Scientist: The target is the transcription regulator PadR N-terminal domain-containing protein from Candidatus Bathyarchaeota archaeon: MASVGAAGNSGVSKMKREFIERIVTSFLDVIVMAHFRDKSFSGYDVLTFVQKQHGLLLSPGTVYSRLYSMEREGLIKLVARRGKKRVYRLTDLGRLMVDVATSMDEIKAFIIKIFEQ

The starting minibinder is: MLTPQQQIIVNYARKLFRLGSPRRAKAKYDREGDEVASRLDPSQASLFRAFFDYVFRRALRAEEQ

Computed backbone of the complex, before any changes:
Amino acid sequence: MASVGAAGNSGVSKMKREFIERIVTSFLDVIVMAHFRDKSFSGYDVLTFVQKQHGLLLSPGTVYSRLYSMEREGLIKLVARRGKKRVYRLTDLGRLMVDVATSMDEIKAFIIKIFEQ
Amino acid sequence: MLTPQQQIIVNYARKLFRLGSPRRAKAKYDREGDEVASRLDPSQASLFRAFFDYVFRRALRAEEQ
């Protein structure tokens, strides 16, 4: 598994990690919706998932701000609240959005082409 | 796993997005969208329209600036 704890601290490895962080941050809404498509989740679940999958420690504020924005846009909805903990699920719109995005091989091909010279 | 109606929506979205132009995709959706929606159950037709309203509102707003 090439996720958390992978790769050394060489200059090339550090550059890859910084680039992956940009991609993860830029696509955070799709990443969250793809992983949690059919299950409930909290901001902590998102932070934990990104750390385990990509070895990245995203700012909690960044994650929570993105989730609030996704809720306002109608992509996720609040299904439970325990004190300050907000638990979400995808709406039908969110599920359709991620189903469309993950079905498009063009996105994968585009990213691969960027790295092929 | 996608239902057959969900697959219709996804396939149509892929077809439009491959045009590579939000304006051309919107024009095609304006011509064909009602026909595609008519093949869907009412709840899926609503979702279909909400999805494209959301996508084109954002894509065309960016182009107008």

All structures and outcomes here are computed predictions rather than measurements, and real binding may differ.

The first trial swaps the binder's alanine 13 to methionine, tyrosine 54 to serine and arginine 58 to glycine. On the target, Ala13 touches Val100, Tyr54 meets Met97 and hydrogen-bonds to Glu73, and Arg58 forms a salt bridge with Glu73. Does this improve predicted binding?

Colleague: No, it makes it worse, and the binder has no reliable placement. Losing both links to the target's Glu73 may contribute.

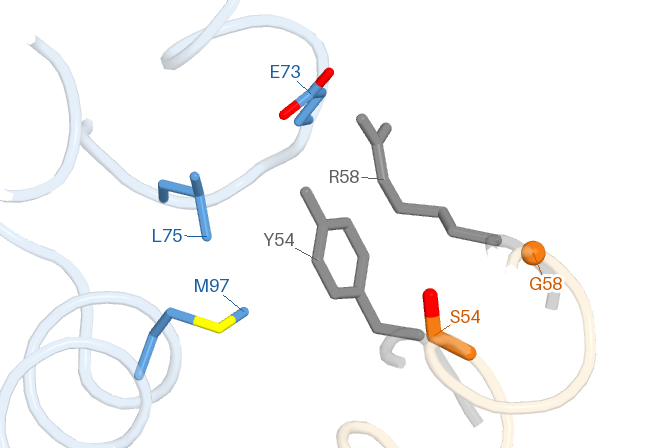
Tyrosine 54 to serine and arginine 58 to glycine, overlaid on the earlier pose, with old side chains gray, new ones orange, and target Glu73, Leu75 and Met97 blue. The close-ups each come from a single predicted structure, whose polar contacts are dashed; a bond that most other predictions lack is treated as absent in the text.

Scientist: Binder Leu47 touches the target's Asp92, Leu93 and Leu96, and Phe51 its Leu93, Leu96, Met97 and Val100. Does swapping leucine 47 to glutamine and phenylalanine 51 to tyrosine weaken or strengthen predicted binding?

Colleague: It weakens it, leaving the pose uncertain. Both swaps bring polar groups to a largely greasy surface, where burying them is probably costly.

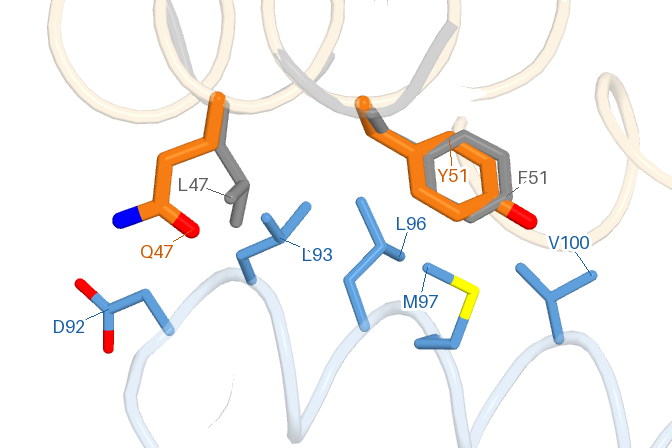
Leucine 47 to glutamine and phenylalanine 51 to tyrosine, overlaid on the earlier pose near target Leu93 and Leu96.

Scientist: Would you expect aspartate 41 to serine and tyrosine 54 to leucine to help the binder engage? Asp41, in a loop, has no lasting contact, while Tyr54, on helix 3, meets target Glu73 and Met97.

Colleague: Yes, they should help greatly, and this becomes the working design. Leu54 gives up the hydrogen bond but nestles against target Glu73, Leu75 and Met97. Binder Arg58 gains a salt bridge to target Asp29, though Ala13 and Phe17 ease away from target Val100. Leucine may fit better and let the arginine reach further, but neither swap is tested alone.

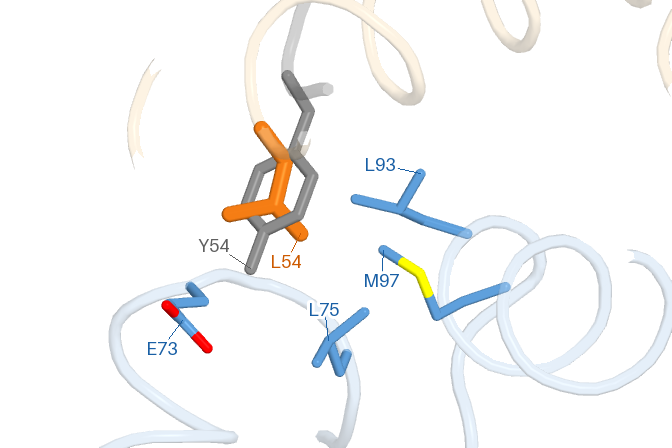
Tyrosine 54 to leucine beside target Glu73, Leu75 and Met97.

Scientist: Binder Ala13 now only grazes target Val100, and Leu54 has those new contacts. Do alanine 13 to proline and leucine 54 to asparagine improve predicted binding?

Colleague: No, they make it much worse, with no dependable pose. Proline probably disrupts helix 1, and asparagine is a polar substitute for leucine's hydrophobic surface.

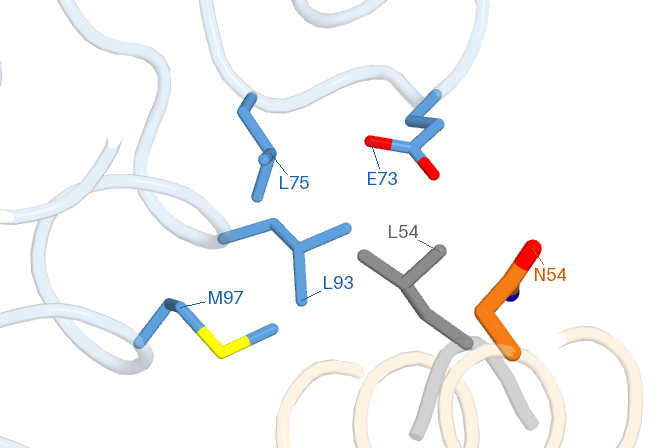
Leucine 54 to asparagine, overlaid on the earlier pose near target Glu73, Leu75 and Met97.

Scientist: Next are glutamine 6 to arginine, alanine 13 to glycine and arginine 58 to tryptophan. On the target, Gln6 brushes Asp99, Ala13 grazes Val100, and Arg58 pairs with Asp29 and Glu73. Does modelled binding weaken or strengthen?

Colleague: It weakens sharply, and the binder cannot be placed with confidence. Tryptophan cannot make those salt bridges, and glycine may loosen helix 1.

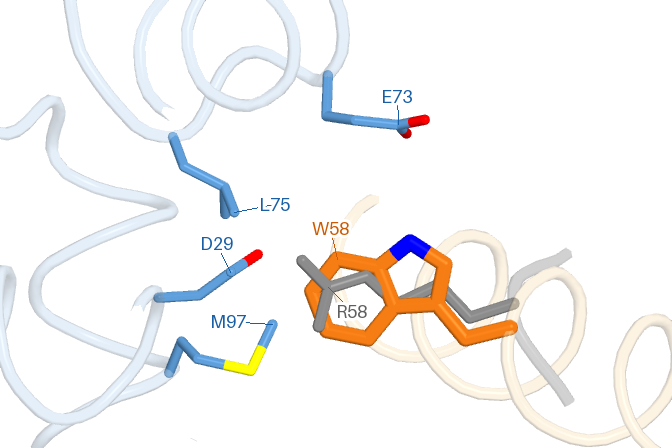
Arginine 58 to tryptophan beside target Asp29 and Glu73.

Scientist: Would you expect alanine 13 to isoleucine and arginine 14 to serine to help? On helix 1, Ala13 skims target Val100 and Arg14 forms a salt bridge with target Glu106.

Colleague: No, they should hinder engagement badly. Ile13 rests against target Val100, but binder Val10 loses its contact there, and Ser14 only brushes target Met104. The lost charge pair, crowding by isoleucine, or both could be responsible.

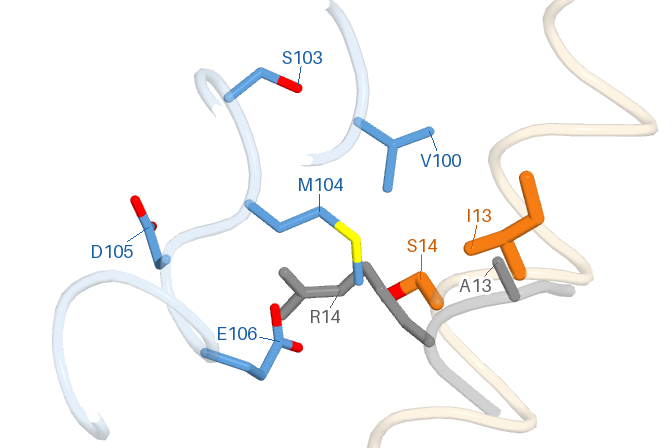
Alanine 13 to isoleucine and arginine 14 to serine beside target Val100, Met104 and Glu106.

Scientist: Do leucine 2 to methionine and phenylalanine 51 to alanine improve predicted binding? Leu2, in a loop, lightly touches target Asp99 and Ser103, while Phe51 lies against target Leu96, Met97 and Val100.

Colleague: No, they make it much worse, and no trustworthy pose emerges. Removing the ring likely leaves a hollow in the hydrophobic middle of the interface.

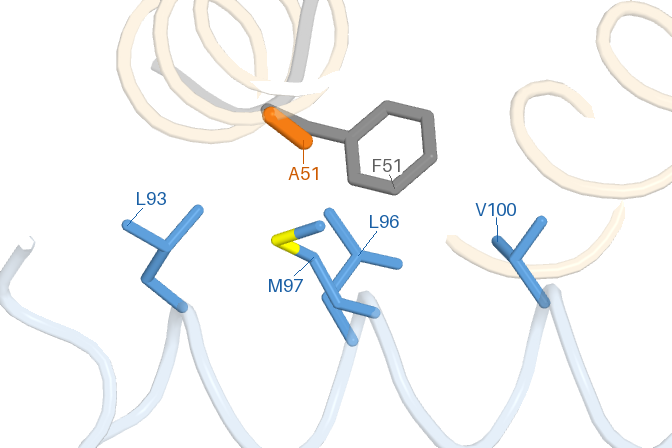
Phenylalanine 51 to alanine beside target Leu96, Met97 and Val100.

Scientist: Binder Arg14 and Arg18 both pair with target Glu106, and Arg61 just reaches target Glu73. Do arginine 14 to tyrosine, arginine 18 to lysine and arginine 61 to glutamate weaken or strengthen computed binding?

Colleague: They weaken it greatly. Tyr14 hydrogen-bonds to Glu106, but Lys18 and Glu61 hold no lasting contact. A neutral hydrogen bond probably cannot replace the salt bridges, and lysine's positive charge does not preserve the pairing here.

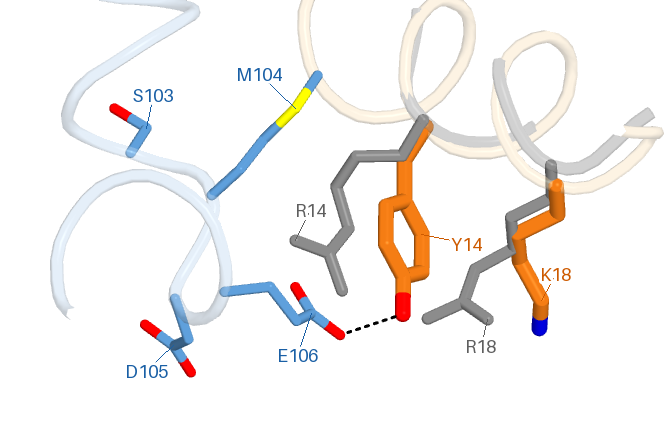
Arginine 14 to tyrosine and arginine 18 to lysine beside target Ser103 and Glu106.

Scientist: Would you expect phenylalanine 51 to tyrosine and leucine 54 to tyrosine to help? Phe51 covers the target patch around Leu96, and Leu54 meets target Glu73, Leu75 and Met97.

Colleague: No, they should hinder engagement. Tyr51 stays on the patch and Tyr54 regains its hydrogen bond to Glu73, but binder Arg58 loses target Asp29. That fits the idea that leucine leaves room for this salt bridge, though the hydroxyl at 51 may also cost something.

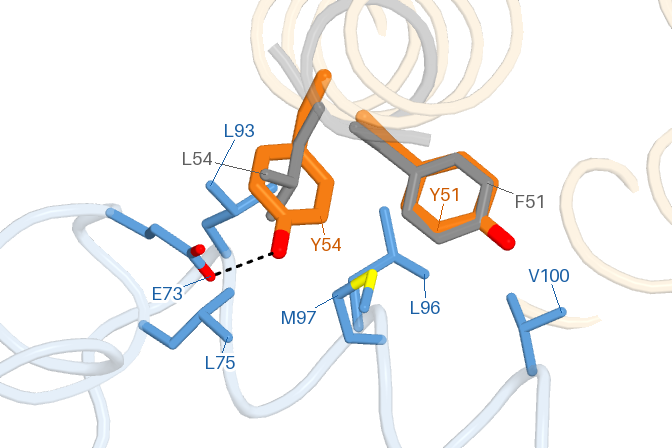
Phenylalanine 51 to tyrosine and leucine 54 to tyrosine beside target Glu73, Leu96 and Met97.

Scientist: Do methionine 1 to proline, lysine 28 to glutamate and phenylalanine 48 to methionine improve predicted binding? They sit in the binder's opening loop, helix 2 and helix 3, none in sustained contact with the target.

Colleague: Yes, and all three enter the working design. The new residues make no sustained contact either, so the contacts don't explain the gain.

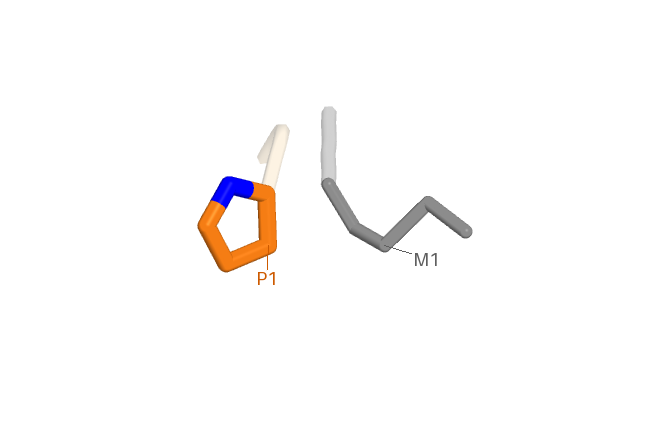
Methionine 1 to proline, with no target residue near enough to draw.

Scientist: Do glutamine 6 to arginine and leucine 60 to phenylalanine weaken or strengthen predicted binding? Neither Gln6, on helix 1, nor Leu60, on helix 3, consistently touches the target now.

Colleague: They strengthen it, and both are kept. Arg6 forms a salt bridge with target Asp99 and leans on Leu96, despite the like charge of target Arg37 nearby. Binder Val10 also gains contact with Asp99, while Phe60 finds no regular partner. Arg6 is the likelier contributor, which would put its earlier poor showing down to the accompanying swaps.

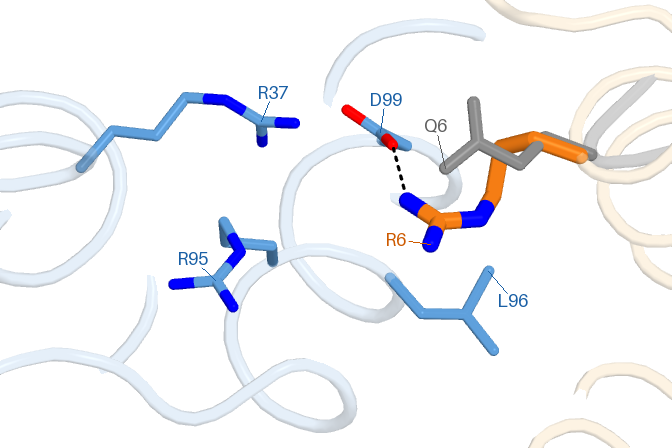
Glutamine 6 to arginine beside target Arg37, Leu96 and Asp99.

Scientist: Would you expect valine 10 to methionine and arginine 58 to lysine to help? Val10 touches target Asp99 and Val100, and Arg58 bridges target Asp29 and Glu73.

Colleague: No, they should hinder engagement. Met10 keeps valine's partners, but Lys58 pairs only with Glu73. Binder Val55 gains target Met97, while Leu2 loses target Asp99. Arginine's broad, forked tip probably spans the two acids better than lysine's single amine.

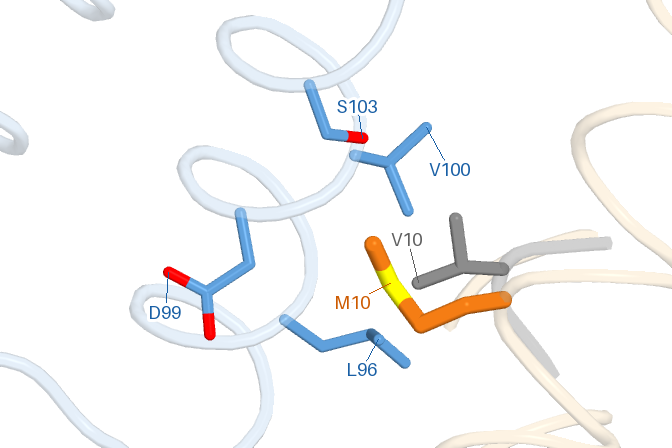
Valine 10 to methionine beside target Asp99 and Val100.

Scientist: Do arginine 18 to tyrosine and leucine 54 to threonine improve modelled binding? Arg18 pairs with target Glu106, and Leu54 sits against target Glu73, Leu75 and Met97.

Colleague: No, they make it worse. Tyr18 touches and hydrogen-bonds to Glu106, while Thr54 keeps only Met97. Lost charge attraction and thinner packing are both plausible causes.

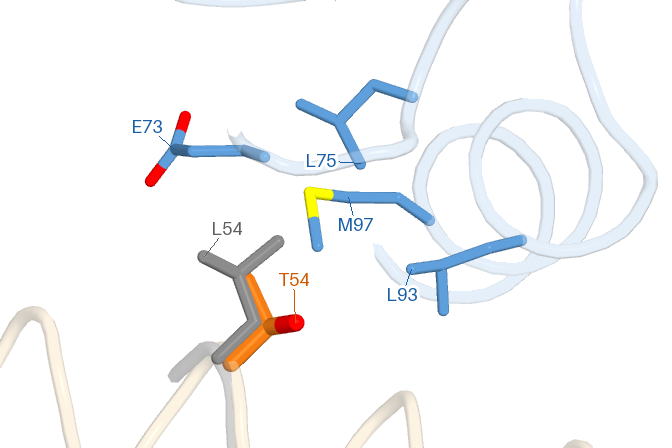
Leucine 54 to threonine beside target Glu73, Leu75 and Met97.

Scientist: Do phenylalanine 51 to methionine and leucine 54 to glutamate weaken or strengthen predicted binding? Phe51 covers target Leu93, Leu96, Met97 and Val100, and Leu54 occupies its niche by target Glu73.

Colleague: They weaken it severely. Met51 keeps the ring's partners, but Glu54 loses the packing and puts a negative charge beside Glu73, which likely repels it.

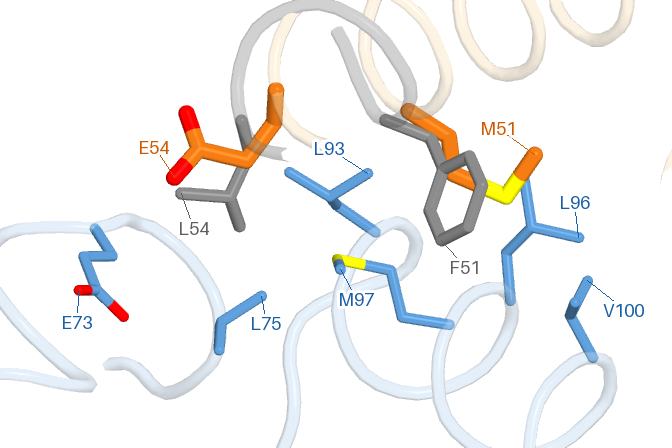
Phenylalanine 51 to methionine and leucine 54 to glutamate beside target Glu73, Leu96 and Met97.

Scientist: Would you expect valine 10 to leucine and leucine 54 to phenylalanine to help? On the target, Val10 meets Asp99 and Val100, and Leu54 meets Glu73, Leu75 and Met97.

Colleague: No, they should hinder engagement greatly. Both new residues keep those partners, and only binder Leu2's contact with target Asp99 goes. The contacts hardly explain so large a drop, though extra bulk may spoil the fit.

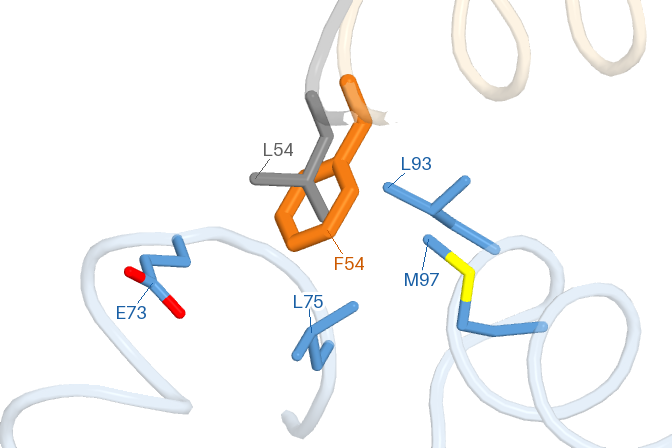
Leucine 54 to phenylalanine beside target Glu73, Leu75 and Met97.

Scientist: Do phenylalanine 17 to lysine, arginine 18 to glycine and leucine 54 to phenylalanine improve predicted binding? On the target, Phe17 touches Val100 and Met104, Arg18 pairs with Glu106, and Leu54 fills the same niche.

Colleague: No, they make it much worse. Lys17 retains only Met104 and Gly18 loses Glu106. Phe54 keeps leucine's partners, but binder Arg58 loses target Asp29. The losses on both helices probably add up.

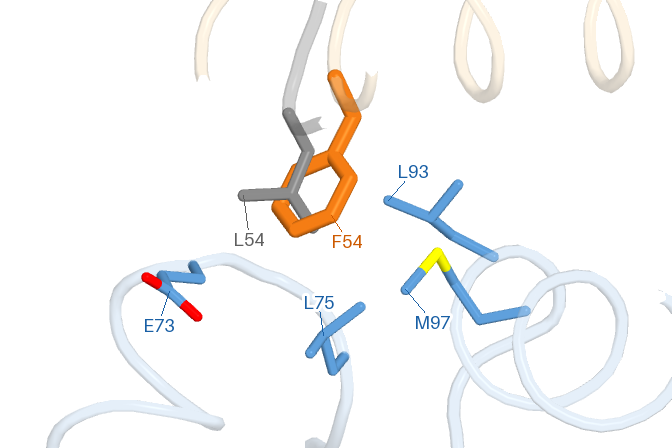
Leucine 54 to phenylalanine among target Glu73, Leu75, Leu93 and Met97.

Scientist: Which design comes out best overall?

Colleague: The working design, predicted to be far better than the start. It carries methionine 1 to proline, glutamine 6 to arginine, lysine 28 to glutamate, aspartate 41 to serine, phenylalanine 48 to methionine, tyrosine 54 to leucine and leucine 60 to phenylalanine.

Its sequence is: PLTPQRQIIVNYARKLFRLGSPRRAKAEYDREGDEVASRLSPSQASLMRAFFDLVFRRAFRAEEQ

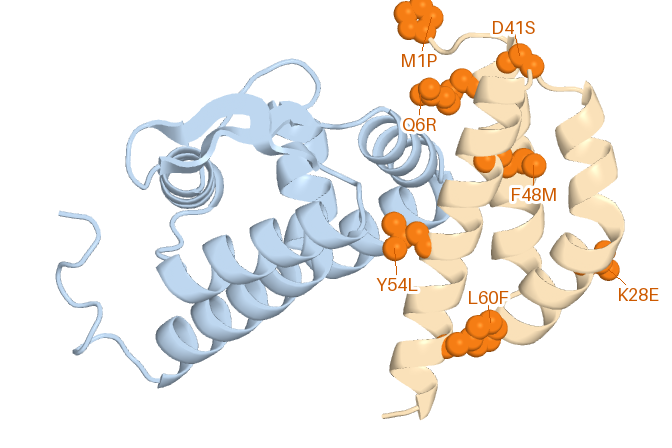
The final complex, with the target pale blue, the binder pale orange and side chains that differ from the start as orange spheres.

Scientist: What does this target want from a binder?

Colleague: The predictions favor a hydrophobic center edged with arginines, though the swaps come in groups, so individual roles are inferred. On binder helix 3, Leu47 and Phe51 cover the target's Leu93, Leu96, Met97 and Val100, and a medium-sized nonpolar Leu54 fits by target Glu73 and Leu75. On helix 1, Ile9, compact Val10 and Ala13, and Phe17 extend that packing along the target from Leu96 to Met104.

Around the edge, binder Arg6 pairs with target Asp99, Arg18 with target Glu106, and Arg58 with target Asp29 and Glu73. Binder Arg14, which rests on target Ser103 in the final pose, also seems worth keeping.

The predictions argue against replacing those arginines, putting proline or glycine in the contact helices, and shrinking Phe51 or adding polarity around it. They also disfavor extra bulk at binder positions 10 and 13, and aromatic, polar or acidic side chains at 54.